# Designing a minibinder against ribulose-phosphate 3-epimerase

The target is ribulose-phosphate 3-epimerase from the Terrabacteria group, and the sequence shown may be one domain of it.

Target: MIKIAPSILSADFSRLGEQVEMLEKGGADYIHIDIMDGHFVPNLTFGPIVVKAIRNRTQLPFDVHLMMTNPMDYIDGFFLGRG

Starting binder: PEVYVMRDEDGPYLVVLDPDTGEAEIFAGMPPSGKALVRRIRRMQRQFRRLGYRMRVLSVRFVLDEVILDVVLERL

Every structure and every binding outcome below was computed by a structure prediction model; none was measured.

## Strand 5 and the loop that follows it

The first mutant combined V38W, R61Y and L64F. In the starting design, V38 on helix 1 packed against the target's M72 and I75, R61 on strand 5 formed a salt bridge with D63 and lay against H65, and L64 in the next loop touched Y30 and P61. The combination was computed to be strongly unfavorable, so the start remained the current lead. The model found no placement it could trust, leaving no new contacts to read. Tyrosine cannot replace arginine's positive charge opposite D63, which may have contributed, but the three substitutions cannot be separated.

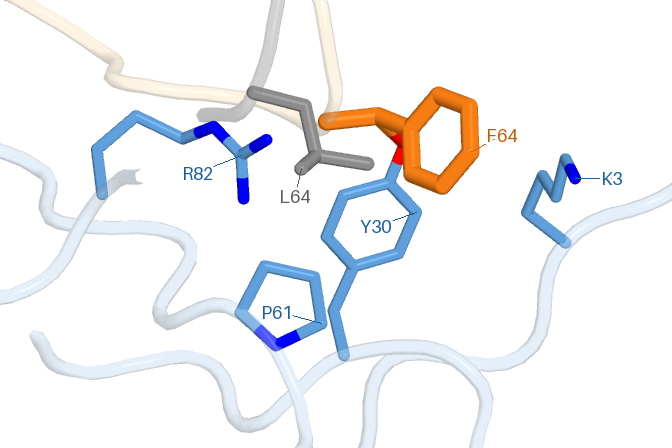
L64F in close-up, with the old side chain gray, the new one orange and the target's K3, Y30, P61 and R82 blue. In every panel, a dashed line is a polar contact in that particular model; some don't hold up in repeat predictions, and the text doesn't count them.

The next mutant carried F62M and L64E. F62, on strand 5, paired backbone to backbone with the target's V64 and packed on V64, F78, F79 and R82; L64 still sat against Y30 and P61. The modelled interface improved, and this double mutant became the current lead. M62 kept the backbone pairing and the contacts with V64, F78 and F79, giving up R82 but reaching L66. E64 stayed against Y30 and P61 and added a hydrogen bond to Y30. A polar side chain beside a tyrosine hydroxyl is a plausible source of the gain, though the pair was not split.

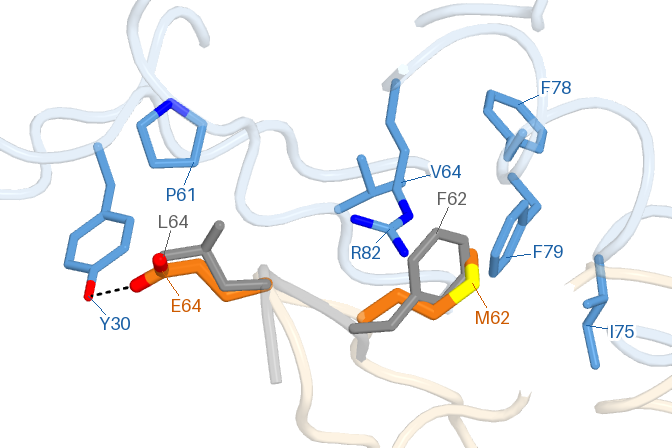
F62M and L64E in close-up, with the target's Y30, P61, V64, I75, F78, F79 and R82.

S33Y and M62Y came next. S33, in the loop before helix 1, only grazed the target's F79, while M62 held the contacts just described. The pair was computed to be strongly unfavorable, and the lead stood. The binder shifted to a different pose in which neither tyrosine kept a stable contact. Since phenylalanine had been workable at 62, an aromatic ring alone is not an obvious culprit; tyrosine's added hydroxyl may suit this greasy patch less well, but S33Y could equally be involved.

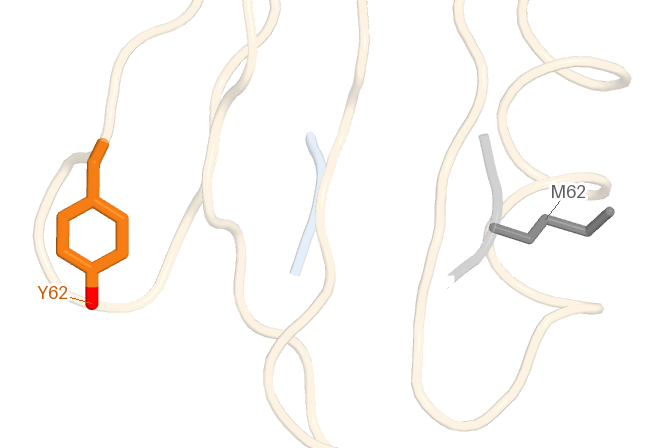
M62Y in close-up, with the old binder laid onto the new pose and no target residue close enough to be drawn.

## Helix 1 and the loop leading into it

Another mutant paired P31I with R42V. P31, in the loop before helix 1, lightly touched the target's F79, and R42, on the helix, lightly touched M72. The modelled interface deteriorated badly, and the lead was kept. Both new side chains made the same light contacts as the old ones. The losses appeared elsewhere: M30 came away from F79, V60 from P71, and E64 lost its hydrogen bond to Y30. The contacts do not show which substitution set this off.

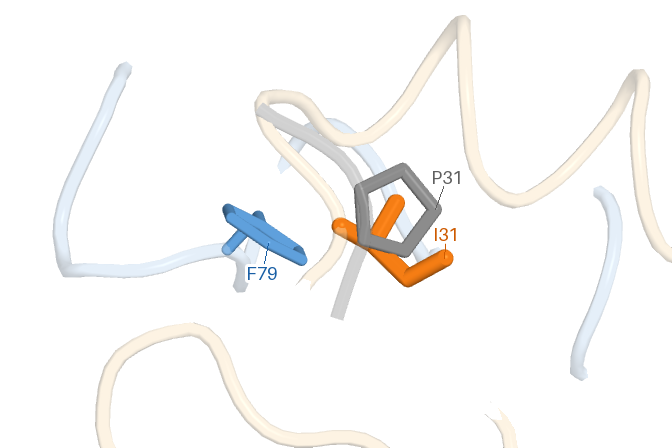
P31I in close-up, with the target's F79.

I41F and R61K were then tried together. I41, on helix 1, packed on the target's M72; R61 held its salt bridge with D63 and rested on H65. The result was computed to be unfavorable, and the lead did not change. F41 still packed on M72, but K61 kept only H65 and lost the salt bridge. Lysine is also positively charged, so charge alone may not be enough at this position. Binder P31 gained packing on F79 and M62 on I75, while V38 lost I75, L58 lost F40 and V60 lost L66.

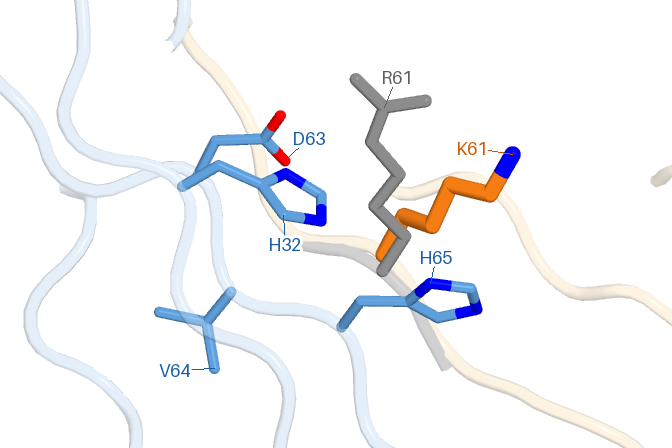
R61K in close-up, with the target's H32, D63, V64 and H65.

## The middle of strand 5

The following mutant had L58R and M62S. L58 packed on the target's F40, and M62 paired with V64 while covering V64, L66, F78 and F79. This was computed to be unfavorable, and the lead stayed in place. In a changed pose, R58 formed a salt bridge with the target's D34, but S62 had no lasting contact. Serine is small and polar, a poor substitute for methionine on an apolar surface, and the new salt bridge evidently did not make up the difference.

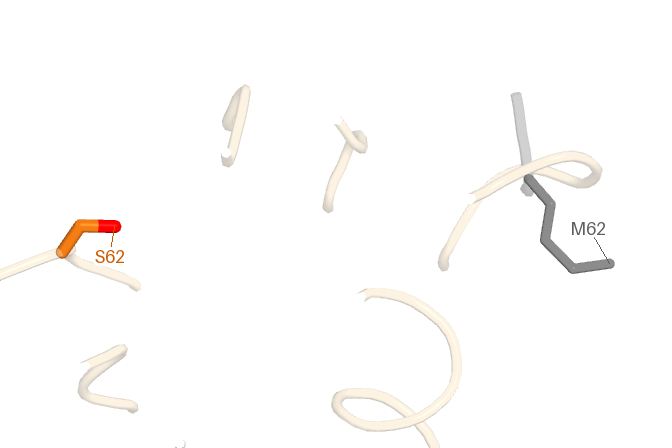
M62S in close-up, with the old binder laid onto the new pose and no target residue close enough to be drawn.

G34A and M62R followed. G34, on helix 1, lay lightly against the target's I75, D76 and F79; M62 had the same role as before. The modelled interface deteriorated, and the lead was retained. The pose moved again, and neither A34 nor R62 held on to the target. Arginine's charge is a likely poor match for a patch built from V64, L66, F78 and F79, although G34A may have played a part.

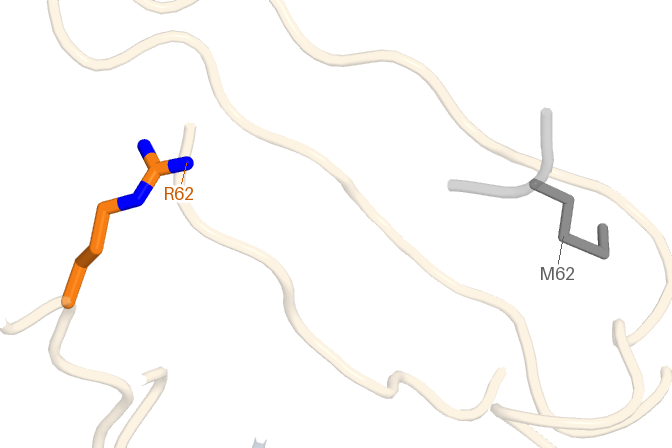
M62R in close-up, with the old binder laid onto the new pose and no target residue close enough to be drawn.

A triple mutant brought in V57F, V60L and R61I. V57, in the loop before strand 5, packed on the target's P71. V60 paired backbone to backbone with L66 and packed on L66, P71 and I75, and R61 bridged to D63 and touched H65. The combination was computed to be unfavorable, leaving the lead as it was. F57 still packed on P71, but L60 kept only I75 and lost the backbone pairing, and I61 merely brushed D63. Uncharged isoleucine cannot form a salt bridge, which probably cost something here.

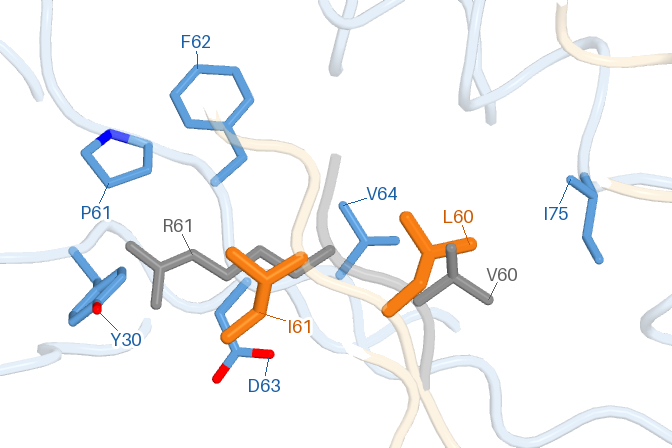
V60L and R61I in close-up, with the old binder laid onto the new pose and the target's Y30, P61, F62, D63, V64 and I75.

## Between the loop and the helix

P31R was tested by itself, replacing the proline that lightly touched the target's F79. It was computed to be strongly unfavorable, and the lead held. The model no longer gave a dependable pose. With one substitution, the effect belongs to P31R, yet so slight an original contact does not explain so large a drop. Arginine's length and charge beside an aromatic residue are possible factors.

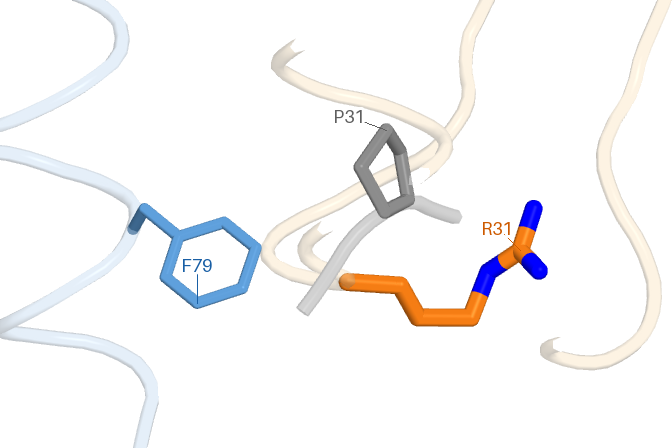
P31R in close-up, with the variant laid onto the earlier design's pose and the target's F79.

G34H and I41W were combined next. G34 made light contact with the target's I75, D76 and F79, and I41 packed on M72. The modelled interface deteriorated sharply, and the lead was unchanged. The binder adopted another pose, where H34 had no lasting contact and W41 packed on the target's I4 instead of M72. Both new side chains are much larger than the old ones, so crowding on this helix face is a reasonable suspicion.

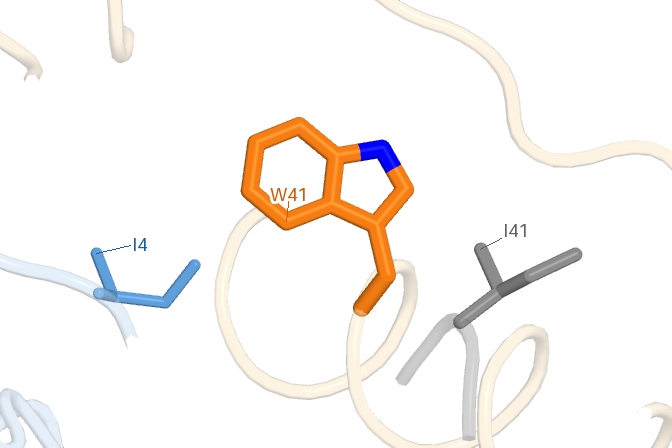
I41W in close-up, with the old binder laid onto the new pose and the target's I4.

S33N, M62A and E64L formed another triple. S33 grazed the target's F79, M62 covered V64, L66, F78 and F79, and E64 bonded to Y30 while packing on Y30 and P61. The mutant was computed to be strongly unfavorable, and it was set aside. No reliable pose emerged. Alanine offers far less apolar surface than methionine, a likely part of the problem. Leucine had been workable at 64 in the start, so E64L is not an obvious sole cause.

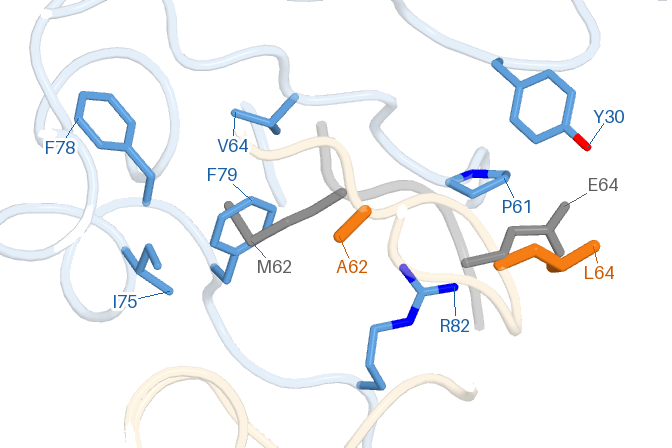
M62A and E64L in close-up, with the target's Y30, P61, V64, I75, F78, F79 and R82.

S33T was then tried alone, at the position that only grazed the target's F79. The computed outcome was essentially unchanged, and the substitution was not carried forward. T33 made the same light contact, in keeping with a small, similar side chain at the edge of the interface.

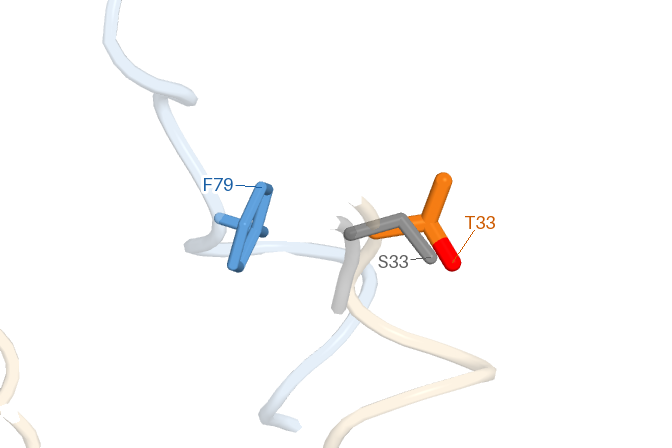
S33T in close-up, with the target's F79.

## Helix 1 and the approach to strand 5

S33T returned alongside L37I and V57W. S33 still grazed the target's F79, L37 on helix 1 packed on I75, and V57 packed on P71. The trio was computed to be favorable and became the current lead. I37 now reached both I75 and F79, and W57 covered P71 and M72. Binder M62 gained I75 but lost V64, while L58 lost F40 and V60 lost I75. Because S33T alone had been neutral, the gain more likely involves L37I, V57W or both; tryptophan's broad apolar surface would suit P71 and M72.

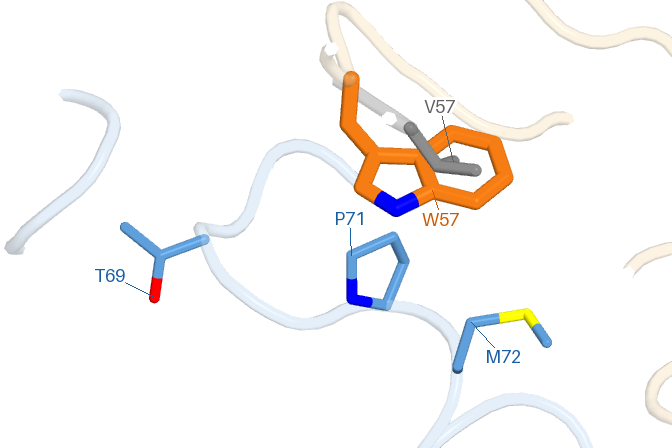
V57W in close-up, with the target's T69, P71 and M72.

V63I was made on its own. V63, on strand 5, packed on the target's Y30 and D63. The modelled interface improved, and V63I joined the current lead. I63 touched the same two residues, and neighboring M62 gained packing on F79. Isoleucine's slightly larger apolar side chain may fill the space beside Y30 better.

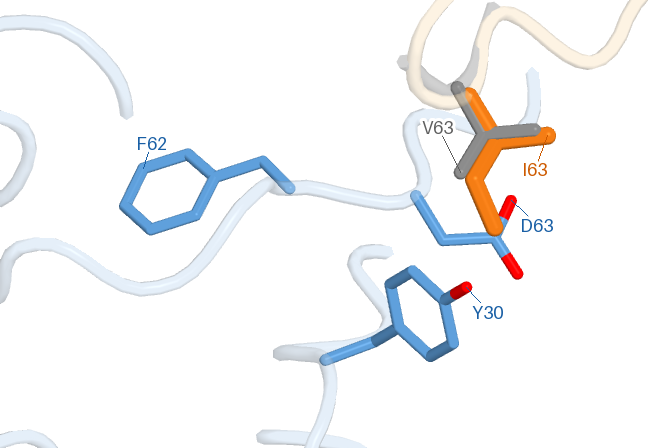
V63I in close-up, with the target's Y30, F62 and D63.

## The two ends and the center

M30E, V60H and E64L were introduced together. M30, before helix 1, packed on the target's F79 and R82, and its backbone hydrogen-bonded to R82. V60 paired with L66 and packed on P71 and I75. E64 bonded to Y30, paired backbone to backbone with G83, and packed on Y30, P61 and G83. The triple was computed to be strongly unfavorable, and the lead remained. No trustworthy pose resulted. Polar or charged side chains replaced apolar ones at 30 and 60, a likely but unseparated cause.

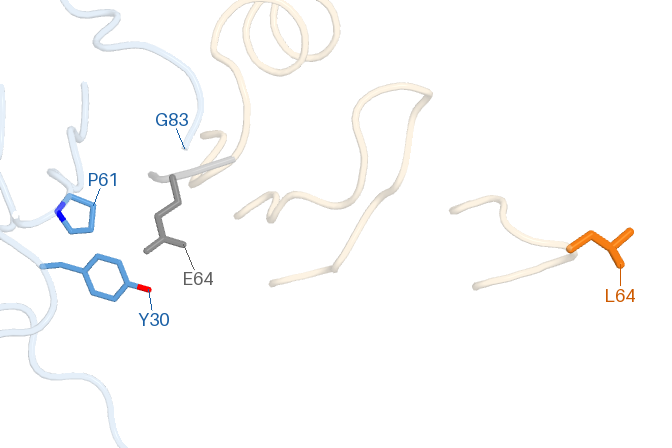
E64L in close-up, with the variant laid onto the earlier design's pose and the target's Y30, P61 and G83.

I41E was paired with S59A. I41 packed on the target's M72; S59, on strand 5, hydrogen-bonded to H65 and packed on F40 and M67. The modelled interface deteriorated markedly, and the lead was kept. E41 still lay on M72, but A59 lost the hydrogen bond and made only light contacts, as expected of a side chain with no polar group. M30's backbone bond to R82 also disappeared, as did the contacts of V38 with I75 and R42 with M72. G34's backbone gained a hydrogen bond to D76, and M62 regained V64.

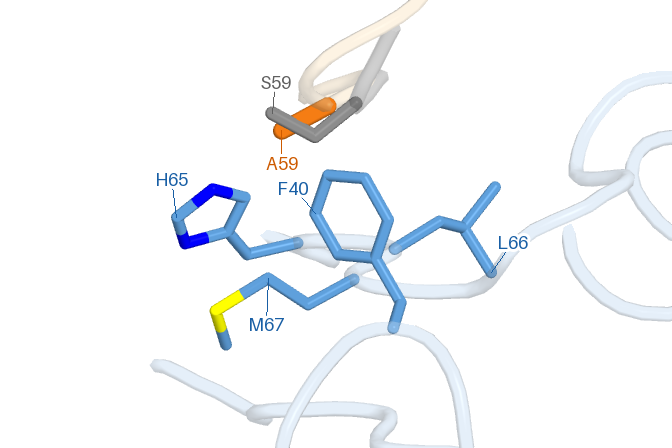
S59A in close-up, with the target's F40, H65, L66 and M67.

M62R, I63L and E64H were tried as a set. M62 paired with the target's V64 and packed on L66, I75, F78 and F79; I63 lay on Y30 and D63; E64 held Y30, P61 and G83. The set was computed to be strongly unfavorable, and the lead was not replaced. The model offered no dependable pose. A charged arginine on the apolar patch is again a likely contributor, but the three cannot be told apart.

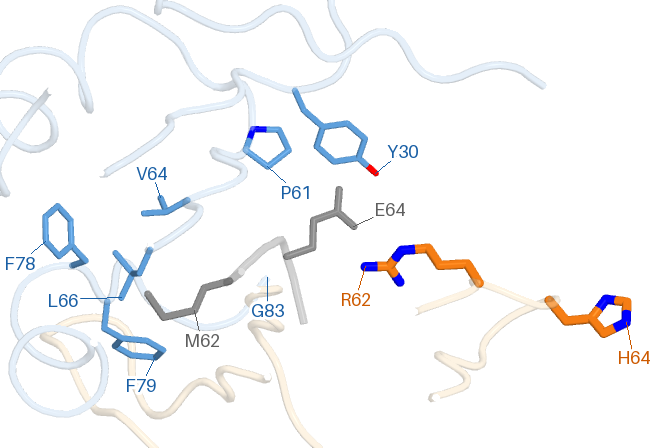
M62R and E64H in close-up, with the variant laid onto the earlier design's pose and the target's Y30, P61, V64, L66, F78, F79 and G83.

The best design overall was therefore the V63I mutant, which also carries S33T, L37I, V57W, F62M and L64E. It was computed to be far more favorable than the start.

Final binder: PEVYVMRDEDGPYLVVLDPDTGEAEIFAGMPPTGKAIVRRIRRMQRQFRRLGYRMRWLSVRMIEDEVILDVVLERL

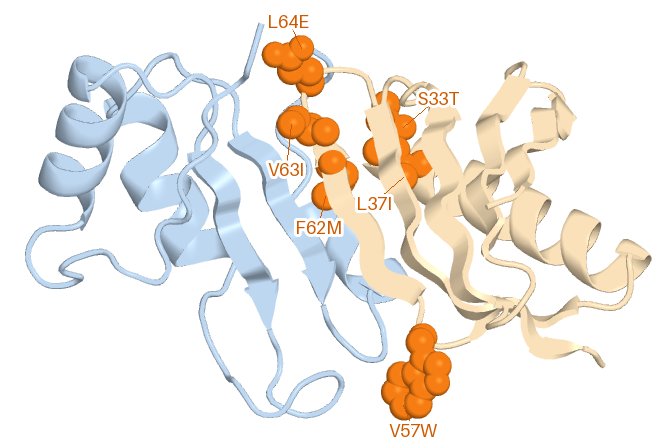
The whole final complex, with the target pale blue, the binder pale orange and the side chains that differ from the start shown as orange spheres.

## What this target wants from a binder

The predictions favor a binder whose strand 5 pairs with the target's V64 and L66. Position 62 needs a sizeable apolar side chain over L66, I75, F78 and F79: methionine served best, phenylalanine was workable, and tyrosine, serine, arginine and alanine appeared only in losing combinations. At 63, isoleucine beat valine in a clean test.

Arginine is the safest choice at 61, opposite D63 and H65; tyrosine, lysine and isoleucine all sat in losing mutants. Glutamate at 64 suits Y30, although its benefit was never isolated. Serine at 59, bonded to H65, and valine at 60 are also worth keeping, with the same caution.

On helix 1, apolar residues at 37, 38 and 41 suit M72 and I75, and K35 pairs with D76, though K35 was never varied. Bulky or charged replacements at 41 fared poorly, always with a partner. Tryptophan at 57 looks promising, but it arrived with L37I, and its modelled contact moved to F40 in the final complex.

P31 is best left alone: arginine there was harmful by itself, for reasons the contacts do not reveal. Position 33 tolerates threonine but offers little. Above all, the predictions advise against placing charge or small polar groups on the apolar patch under position 62.